# Design review: a nanobody against a Chloroflexota DUF2795 protein

## The starting design and its site

The target was a DUF2795 domain-containing protein from a Chloroflexota bacterium, possibly a single domain of it, and the binder was a nanobody (VHH).

Target sequence: MVIHAGKADYRSAFAGLEFPASKIEVVRRSRMQGGIDREVFAVLDSIPNRSYRRMEELEEAVRSVYVARGEPAEELPV

Starting design: QVQLVETGGGLVQAGGSLRLSCVASGGTFRIFSMGWFRQAPGKERDFVAGILMDEGDTYYQDSVKGRFTISRDNAKNTVYLQMNSLKPEDTAVYYCKALARYIYGGGDDFEVWGRGTLVTVSS

Folding the sequences together gives this model.
Amino acid sequence: MVIHAGKADYRSAFAGLEFPASKIEVVRRSRMQGGIDREVFAVLDSIPNRSYRRMEELEEAVRSVYVARGEPAEELPV
Amino acid sequence: QVQLVETGGGLVQAGGSLRLSCVASGGTFRIFSMGWFRQAPGKERDFVAGILMDEGDTYYQDSVKGRFTISRDNAKNTVYLQMNSLKPEDTAVYYCKALARYIYGGGDDFEVWGRGTLVTVSS
């Protein structure tokens, strides 16, 4: 499995996000941004459906998805 | 220190089944995800299956879809791999991996690997 999205893609996807944020709000805002790698949308669709209190919690969820999909934790874009 | 211990490996004929278990222990920690990898002789370690511990979402390598099932028991910090319709190509050492965090001390997430359990599928 290969990671195509970079740290810049996630910074763009999360730009302007206010906390607390629901999964729905995270997904909606990321899709309003232009030029973001399609991998980001696939990963965000897989995060737990809950409210995220701060950016660290959201990034934690993203990392959990990548690792559960077989990616090594030290190479992640978040 | 968190440790993962795999059990359930062994010798089985092609077409047979095995169930692997992986138990996480050794402290007070939260597990975010767990998964199985395998390494055949002379090959790189390959992803087999993964699971999100909270939501239960699962992911599979294409070659095992429909034959292998990953599941979890959060109360026991355990993940399982039910392997059905086994083929000689499934012969490998199977490793468990977890992404975890210690509850105390404010530490970062970390990966931990088990020592592996050998699965041999004879024709």

All structures and changes in binding described here came from computation, not experiment. Residues are numbered sequentially along each chain, rather than by an antibody convention.

The nanobody sat on the target's helical stretch from Glu60 to Arg69 and on neighbouring loops. At one end, binder Arg30 and Arg101 formed salt bridges with target Glu60, and binder Asp109 paired with target Arg63. Toward the other, binder Ser33, Phe47, Leu52 and Tyr59 surrounded target Ala68. At the edges, Glu55 in CDR2 lay against target Pro48, while Glu111 in CDR3 reached target Pro72 and Ala73.

Each variant was made from, and compared with, the best design so far, called the parent sequence.

## The helical face around target Ala68

The first variant changed serine 33 to aspartate in CDR1, along with leucine 52 to valine and tyrosine 59 to glutamate in CDR2. All three original residues touched target Ala68, with Leu52 also meeting target Ser64 and Val65, and Tyr59 target Arg69. The variant ranked worse. It had no reliable pose, but two new carboxylates may have been costly beside a methyl side chain that could not replace their lost water.

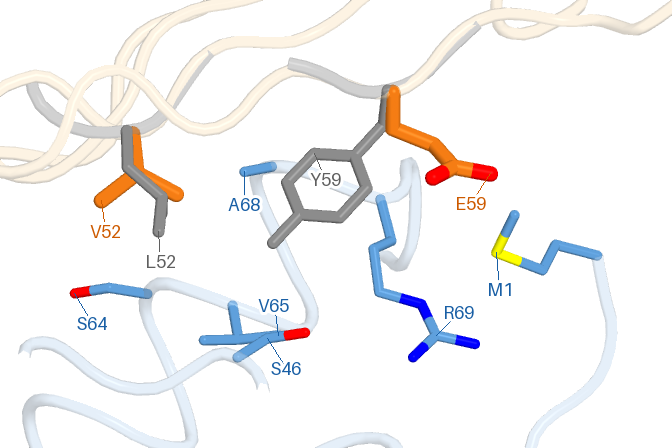
Tyrosine 59 to glutamate and leucine 52 to valine, laid onto the parent pose near target Val65, Ala68 and Arg69, with old side chains gray, new ones orange and target residues blue. Here and below, any dashes link polar atoms that lie close in one sampled model; a bond that most other predictions lack is treated as absent in the text.

Serine 33 to asparagine was next combined with isoleucine 51 to methionine in CDR2 and aspartate 109 to isoleucine in CDR3. Ser33 rested on target Ala68, Ile51 only grazed it, and Asp109 paired with target Arg63. The predicted effect was negative, and the binder's placement was uncertain. Crowding at position 33 or the loss of the charge pair could have contributed.

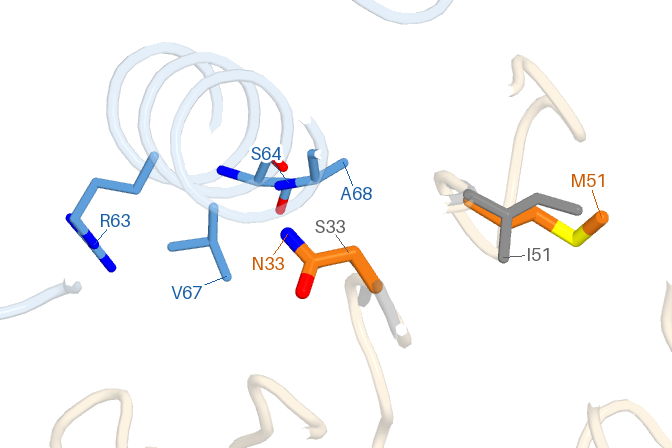
Serine 33 to asparagine and isoleucine 51 to methionine, overlaid on the parent pose near target Ser64, Val67 and Ala68.

In CDR3, leucine 99 to proline replaced a side chain that lay against target Val67. This was predicted to be damaging. No dependable pose emerged, although proline would be expected both to shorten the hydrophobic reach and to constrain the base of the loop.

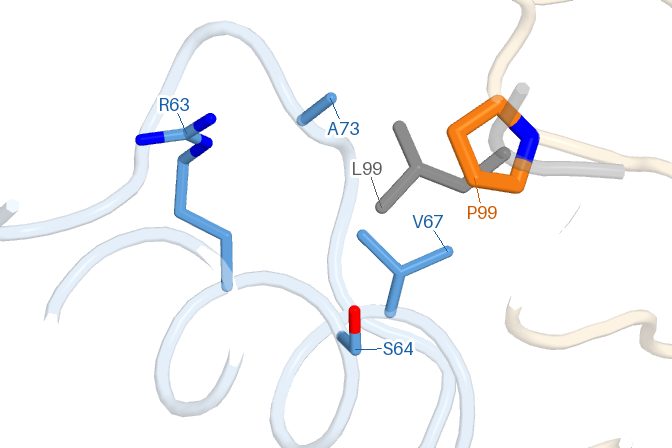
Leucine 99 to proline, placed on the parent pose beside target Arg63, Ser64 and Val67.

Three CDR2 replacements came together: glycine 50 to alanine, isoleucine 51 to threonine and tyrosine 59 to phenylalanine. Gly50 and Ile51 made marginal contact with target Ala68, while Tyr59 covered target Ala68 and Arg69. The combination ranked worse and could not be placed with confidence. An added methyl group, altered packing within the nanobody and a missing hydroxyl were all possible causes.

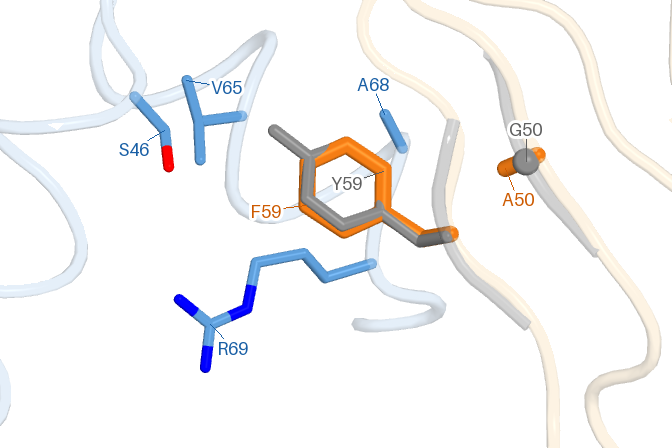
Tyrosine 59 to phenylalanine and glycine 50 to alanine, laid onto the parent pose near target Ser46, Ala68 and Arg69.

Leucine 52 to phenylalanine was tried alone, at the position touching target Ser64, Val65 and Ala68. Its predicted effect was negative. The new contacts remained unresolved, but a rigid aromatic ring may have been too bulky so close to the helix.

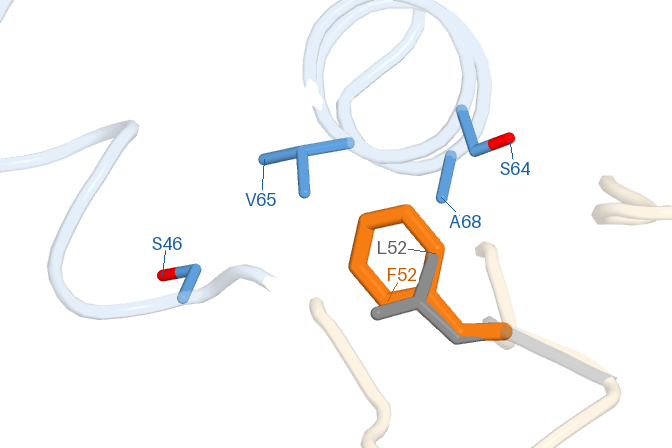
Leucine 52 to phenylalanine, overlaid on the parent pose with target Ser64, Val65 and Ala68.

Tyrosine 59 to glycine changed the residue lying across target Ala68 and Arg69. The replacement was predicted to be damaging and gave no clear pose. Removing the ring probably cost packing surface, and glycine may also have loosened the backbone.

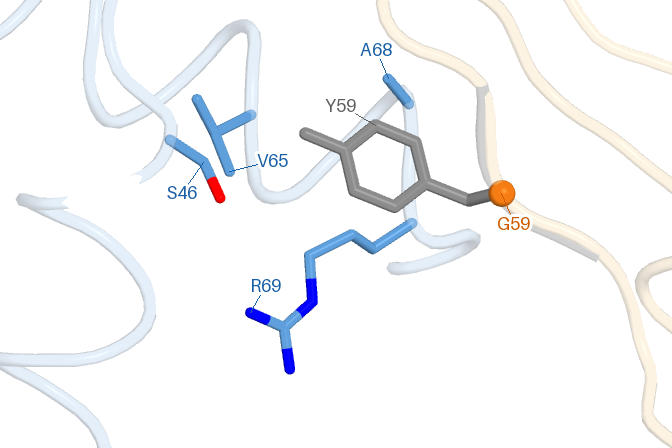
Tyrosine 59 to glycine, placed on the parent pose near target Ser46, Ala68 and Arg69.

Another variant joined leucine 52 to isoleucine with alanine 100 to valine and aspartate 109 to glutamate. Leu52 touched target Ser64, Val65 and Ala68, Ala100 in CDR3 had no consistent target contact, and Asp109 bridged to target Arg63. This variant ranked far better and became the parent sequence.

Ile52 lay against target Ser46 and Val65, and Val100 still had no steady partner. Glu109 kept the salt bridge and packed against target Arg63, despite approaching the like charge of target Glu60. Elsewhere, binder Ser33 gained a hydrogen bond to the backbone of target Ser64, binder Tyr59 gained one to target Ser46, and binder Asp54 met target Pro48. Binder Arg30 lost its bridge to target Glu60, while binder Arg101 was no longer close to the positive charge of target Arg63. The nanobody seemed to have settled into a more complementary fit, though no single replacement could be credited.

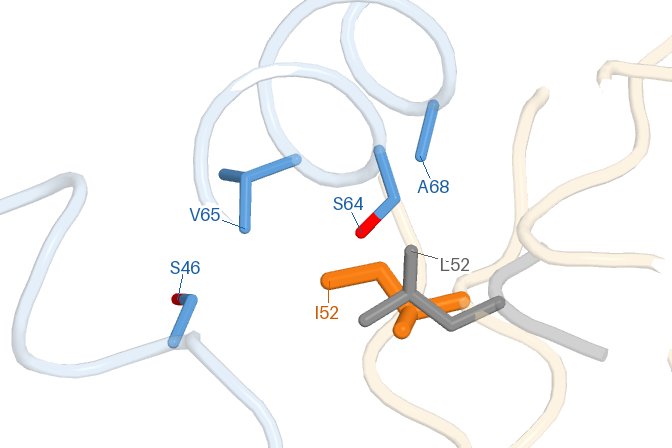
Leucine 52 to isoleucine, with target Ser46, Ser64, Val65 and Ala68.

Serine 33 to asparagine was then tried with glutamate 55 to aspartate and leucine 99 to alanine. Ser33 bonded to the backbone of target Ser64 and touched target Ala68. Glu55 met target Pro48 and bonded to the backbone of target Asn49, and Leu99 lay on target Ser64 and Val67. The predicted effect was strongly negative, with no trustworthy pose. Enlarging one contact residue while shortening two others plausibly spoiled the fit.

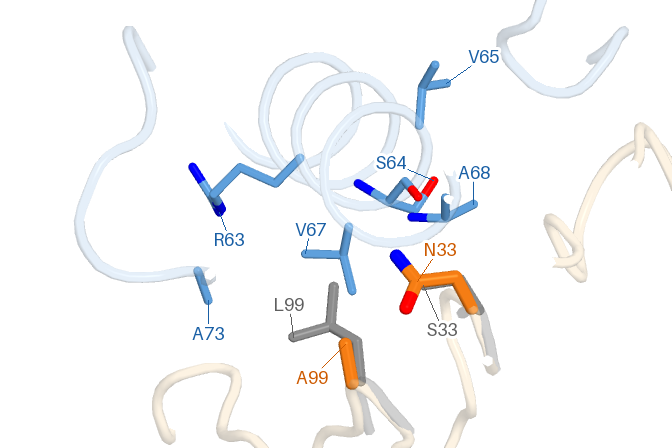
Serine 33 to asparagine and leucine 99 to alanine, laid onto the parent pose near target Ser64, Val67 and Ala68.

## The loops at target Pro48 and Pro72

In CDR2, aspartate 54 to glutamate lengthened a side chain that touched target Pro48 and formed a salt bridge with target Arg50. The replacement was predicted to be advantageous and was carried forward. Glu54 made the same contacts, so these did not explain the gain, although the extra methylene may have allowed a more relaxed salt bridge.

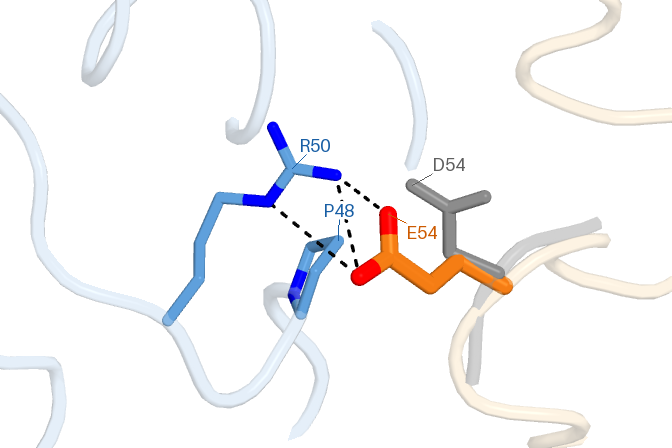
Aspartate 54 to glutamate, beside target Pro48 and Arg50.

Glutamate 55 to asparagine altered the adjacent binder residue, which now bridged to target Lys23, rested on target Pro48 and bonded to the backbone of target Asn49. The variant ranked far worse. Its pose was uncertain, but a shorter, neutral amide could not keep the salt bridge, and in this parent sequence it apparently found nothing to compensate.

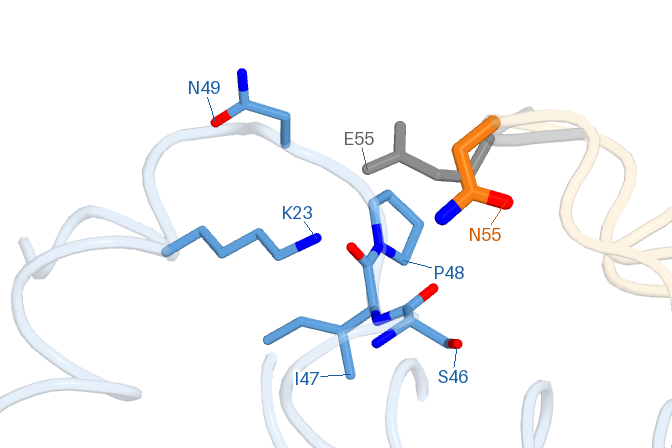
Glutamate 55 to asparagine, overlaid on the parent pose near target Lys23, Pro48 and Asn49.

One variant changed glutamate 54 to valine, glutamate 55 to leucine and glutamate 111 to tyrosine. Glu54 and Glu55 paired with target Arg50 and Lys23, respectively, while Glu111 lay along target Pro72 and Ala73 and bonded to the latter's backbone. Together the replacements were predicted to be severely damaging. No reliable pose was found, perhaps because polar anchors at both edges of the site had been removed at once.

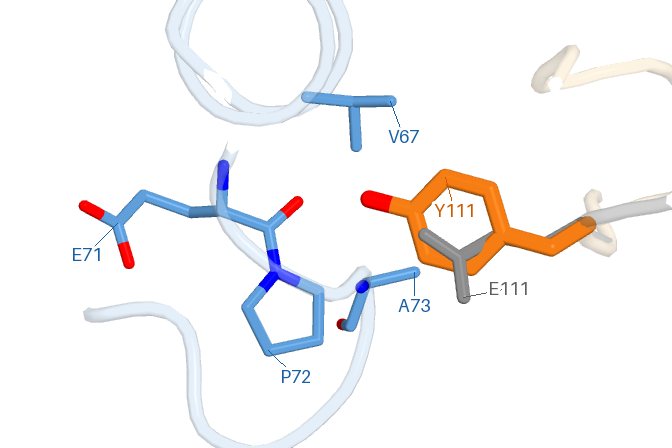
Glutamate 111 to tyrosine, placed on the parent pose near target Glu71, Pro72 and Ala73.

## From target Glu60 along the helix to its flanks

In CDR1, phenylalanine 32 to arginine replaced a ring that rested on target Glu60 and Ser64. The predicted effect was strongly negative. Arg32 kept contact with target Ser64 but made no salt bridge with target Glu60. Binder Arg30 was no longer near the like charge of target Arg50, yet the lost aromatic packing seemed to matter more.

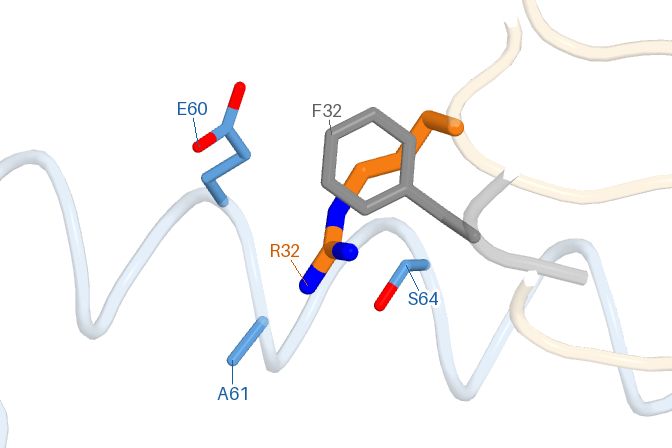
Phenylalanine 32 to arginine, with target Glu60, Ala61 and Ser64.

Glutamate 111 to alanine was a single replacement at the contact with target Pro72 and Ala73. It ranked far worse and left the binder's position unclear. Alanine has neither glutamate's reach nor a side chain that can bond to the target backbone, which suggested that this contact was an important anchor.

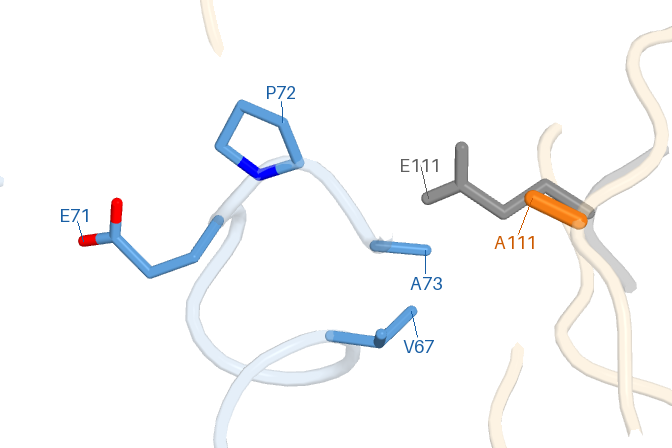
Glutamate 111 to alanine, with target Val67, Glu71, Pro72 and Ala73.

Serine 33 to aspartate, isoleucine 52 to proline and leucine 99 to isoleucine all lay at the centre of the interface. Ser33 met target Ser64 and Ala68, Ile52 met target Ser46 and Val65, and Leu99 met target Ser64 and Val67. The set was predicted to be highly damaging. Without a dependable pose, a buried charge, a distorted CDR2 backbone and altered branching at position 99 all remained possible explanations.

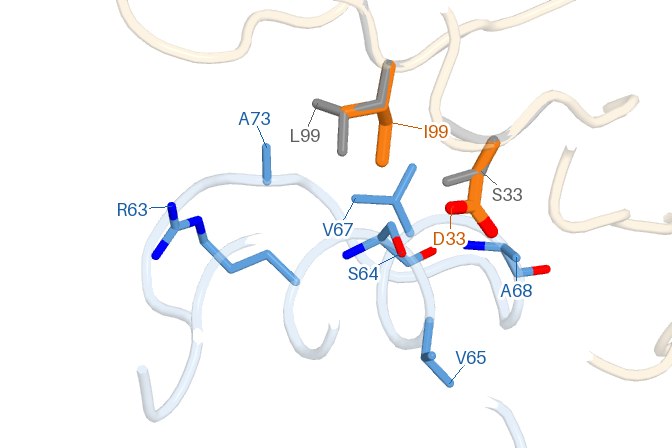
Leucine 99 to isoleucine and serine 33 to aspartate, laid onto the parent pose near target Ser64, Val67 and Ala68.

Glutamate 55 to asparagine appeared again, with glycine 106 to proline and glutamate 109 to proline in CDR3. Glu55 engaged target Lys23, Pro48 and Asn49, Gly106 had no steady target contact, and Glu109 bridged to target Arg63 while sitting near target Glu60. The variant ranked better, and all three replacements entered the parent sequence.

Asn55 stayed on target Pro48 and bonded to the backbone of target Ser46. Pro109 packed against target Glu60, while Pro106 made no consistent contact. Binder Ser33 and Leu99 gained packing against target Ser64 and Arg63, respectively, whereas binder Phe32 lost contact with target Ser64 and binder Asp57 lost a hydrogen bond to target Ser46. Since Asn55 alone had ranked far worse, its effect appeared to depend on the prolines or to be outweighed by them. They may have stiffened CDR3, with Pro109 also relieving repulsion from target Glu60.

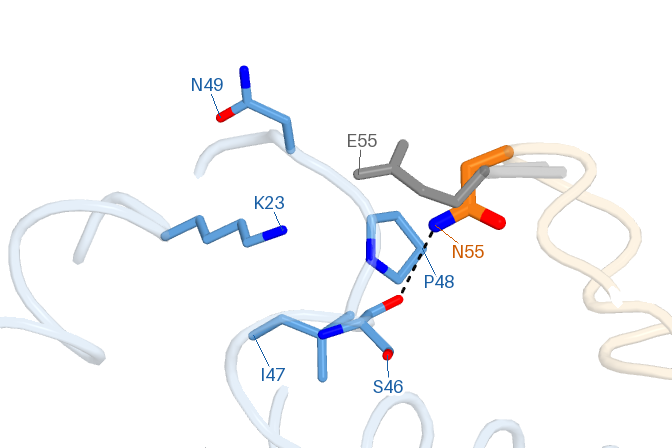
Glutamate 55 to asparagine, with target Lys23, Ser46, Pro48 and Asn49.

The next variant changed arginine 30 to alanine, serine 33 to arginine and isoleucine 51 to glycine. Arg30 sat near the like charge of target Arg50, Ser33 fitted against target Ser64 and Ala68, and Ile51 brushed target Ala68. The predicted effect was strongly negative, and no clear pose emerged. Arginine was probably too large for position 33, and glycine may have destabilized CDR2, hiding any benefit from reduced repulsion.

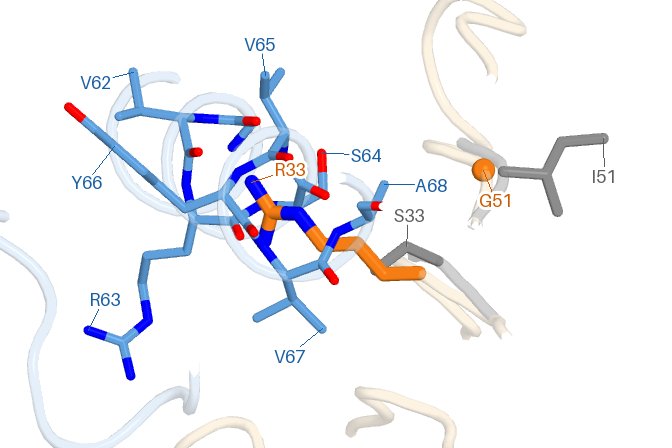
Serine 33 to arginine and isoleucine 51 to glycine, overlaid on the parent pose along target Ala61 to Ala68.

Phenylalanine 32 to tyrosine was combined with asparagine 55 to tyrosine and tyrosine 59 to phenylalanine. Phe32 lay on target Glu60, while Asn55 and Tyr59 both formed hydrogen bonds with target Ser46. This variant ranked far worse. Tyr32 bonded to target Glu60 and touched target Ser64, Tyr55 covered target Pro48 and Asn49, and Phe59 stayed on target Ala68 and Arg69. The hydrogen bonds to target Ser46 were gone, however, and binder Glu111 came near the like charge of target Glu74. Those costs probably outweighed the added contacts.

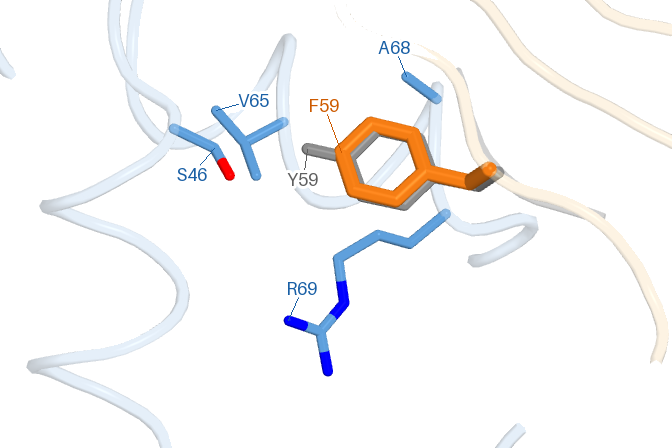
Tyrosine 59 to phenylalanine, with target Ser46, Val65, Ala68 and Arg69.

Another combination was phenylalanine 32 to asparagine, aspartate 57 to lysine and arginine 101 to lysine. Phe32 rested on target Glu60, Arg101 in CDR3 formed a salt bridge with it, and Asp57 in CDR2 skimmed target Ser46. These replacements were predicted to be damaging. Asn32 bonded through its backbone to target Ser64, Lys57 remained peripheral, and Lys101 kept the bridge. Binder Arg30 left target Arg50 to pair with target Glu60, but binder Ser33 lost its bond to the backbone of target Ser64. That loss and the missing ring may have explained the result.

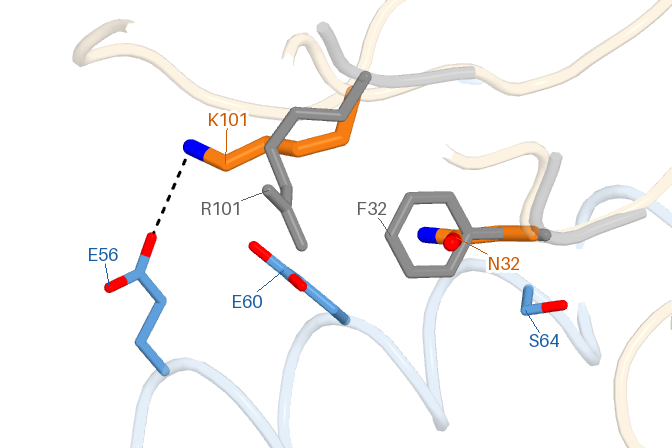
Phenylalanine 32 to asparagine and arginine 101 to lysine, with target Glu56, Glu60 and Ser64.

At the base of CDR3, lysine 97 to asparagine changed a residue in light contact with target Val67, Glu71 and Pro72. The variant ranked worse. Asn97 formed a hydrogen bond with target Arg31, while binder Asn55 and Glu111 lost their packing against target Pro48 and Pro72, respectively. A new partner outside the usual site, with losses at both edges, suggested that the nanobody had shifted.

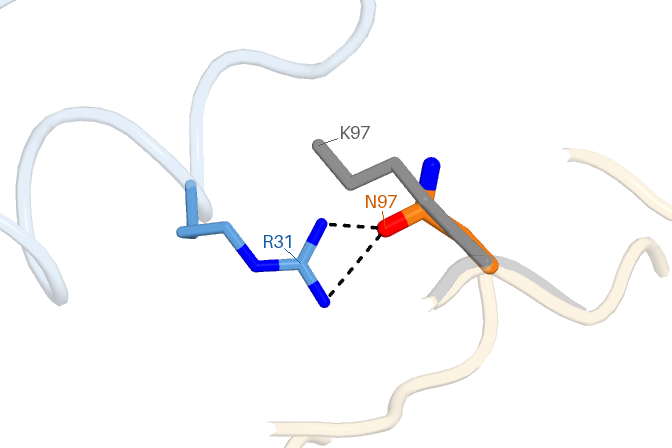
Lysine 97 to asparagine near target Arg31, with the parent binder laid onto the variant's pose.

## The whole interface

The best design overall was the variant that introduced Asn55, Pro106 and Pro109 while retaining Ile52, Glu54 and Val100. It ranked far better than the starting design, and its interface was predicted with confidence.

Final design: QVQLVETGGGLVQAGGSLRLSCVASGGTFRIFSMGWFRQAPGKERDFVAGIIMENGDTYYQDSVKGRFTISRDNAKNTVYLQMNSLKPEDTAVYYCKALVRYIYGPGDPFEVWGRGTLVTVSS

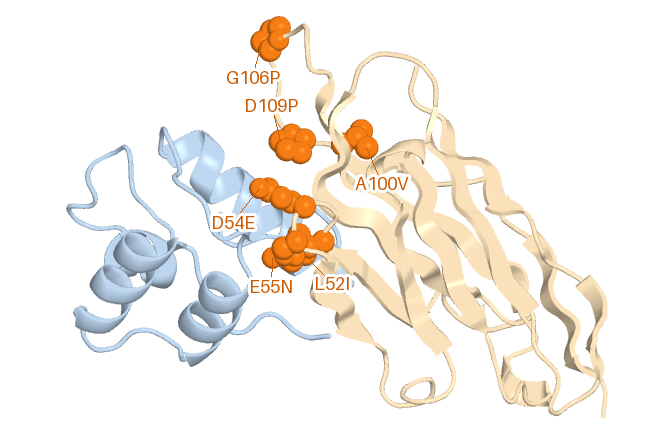
The final complex, with the target pale blue, the binder pale orange and the side chains that differ from the start shown as orange spheres.

Against the target helix, the predictions favored a small polar residue surrounded by hydrophobic ones. Binder Ser33 bonded to the backbone of target Ser64, and every variant with something larger there ranked lower, though always with other replacements present. Around it, binder Ile52 and Leu99 supplied aliphatic packing against target Val65 and Val67, and binder Phe32 laid a ring on target Glu60. Binder Tyr59 offered a ring to target Ala68 and Arg69 and a hydroxyl to target Ser46. The framework residues Phe37 and Phe47 covered the area around target Gly70 but were never varied.

At the edges, the predictions favored glutamate at binder position 54 for target Arg50 and at binder position 111 for the backbone of target Ala73. A positive side chain at binder position 101 paired with target Glu60, although no neutral alternative was tried. Binder Asn55, Pro106 and Pro109 were supported only as a set.

The predictions argued against an aromatic ring at binder position 52, arginine at 32, proline at 99, asparagine at 97, and cutting back Tyr59 or Glu111. They also gave no support to adding a hydrogen bond or salt bridge at the expense of the existing contacts with target Ser46, Ser64 or the flanking loops.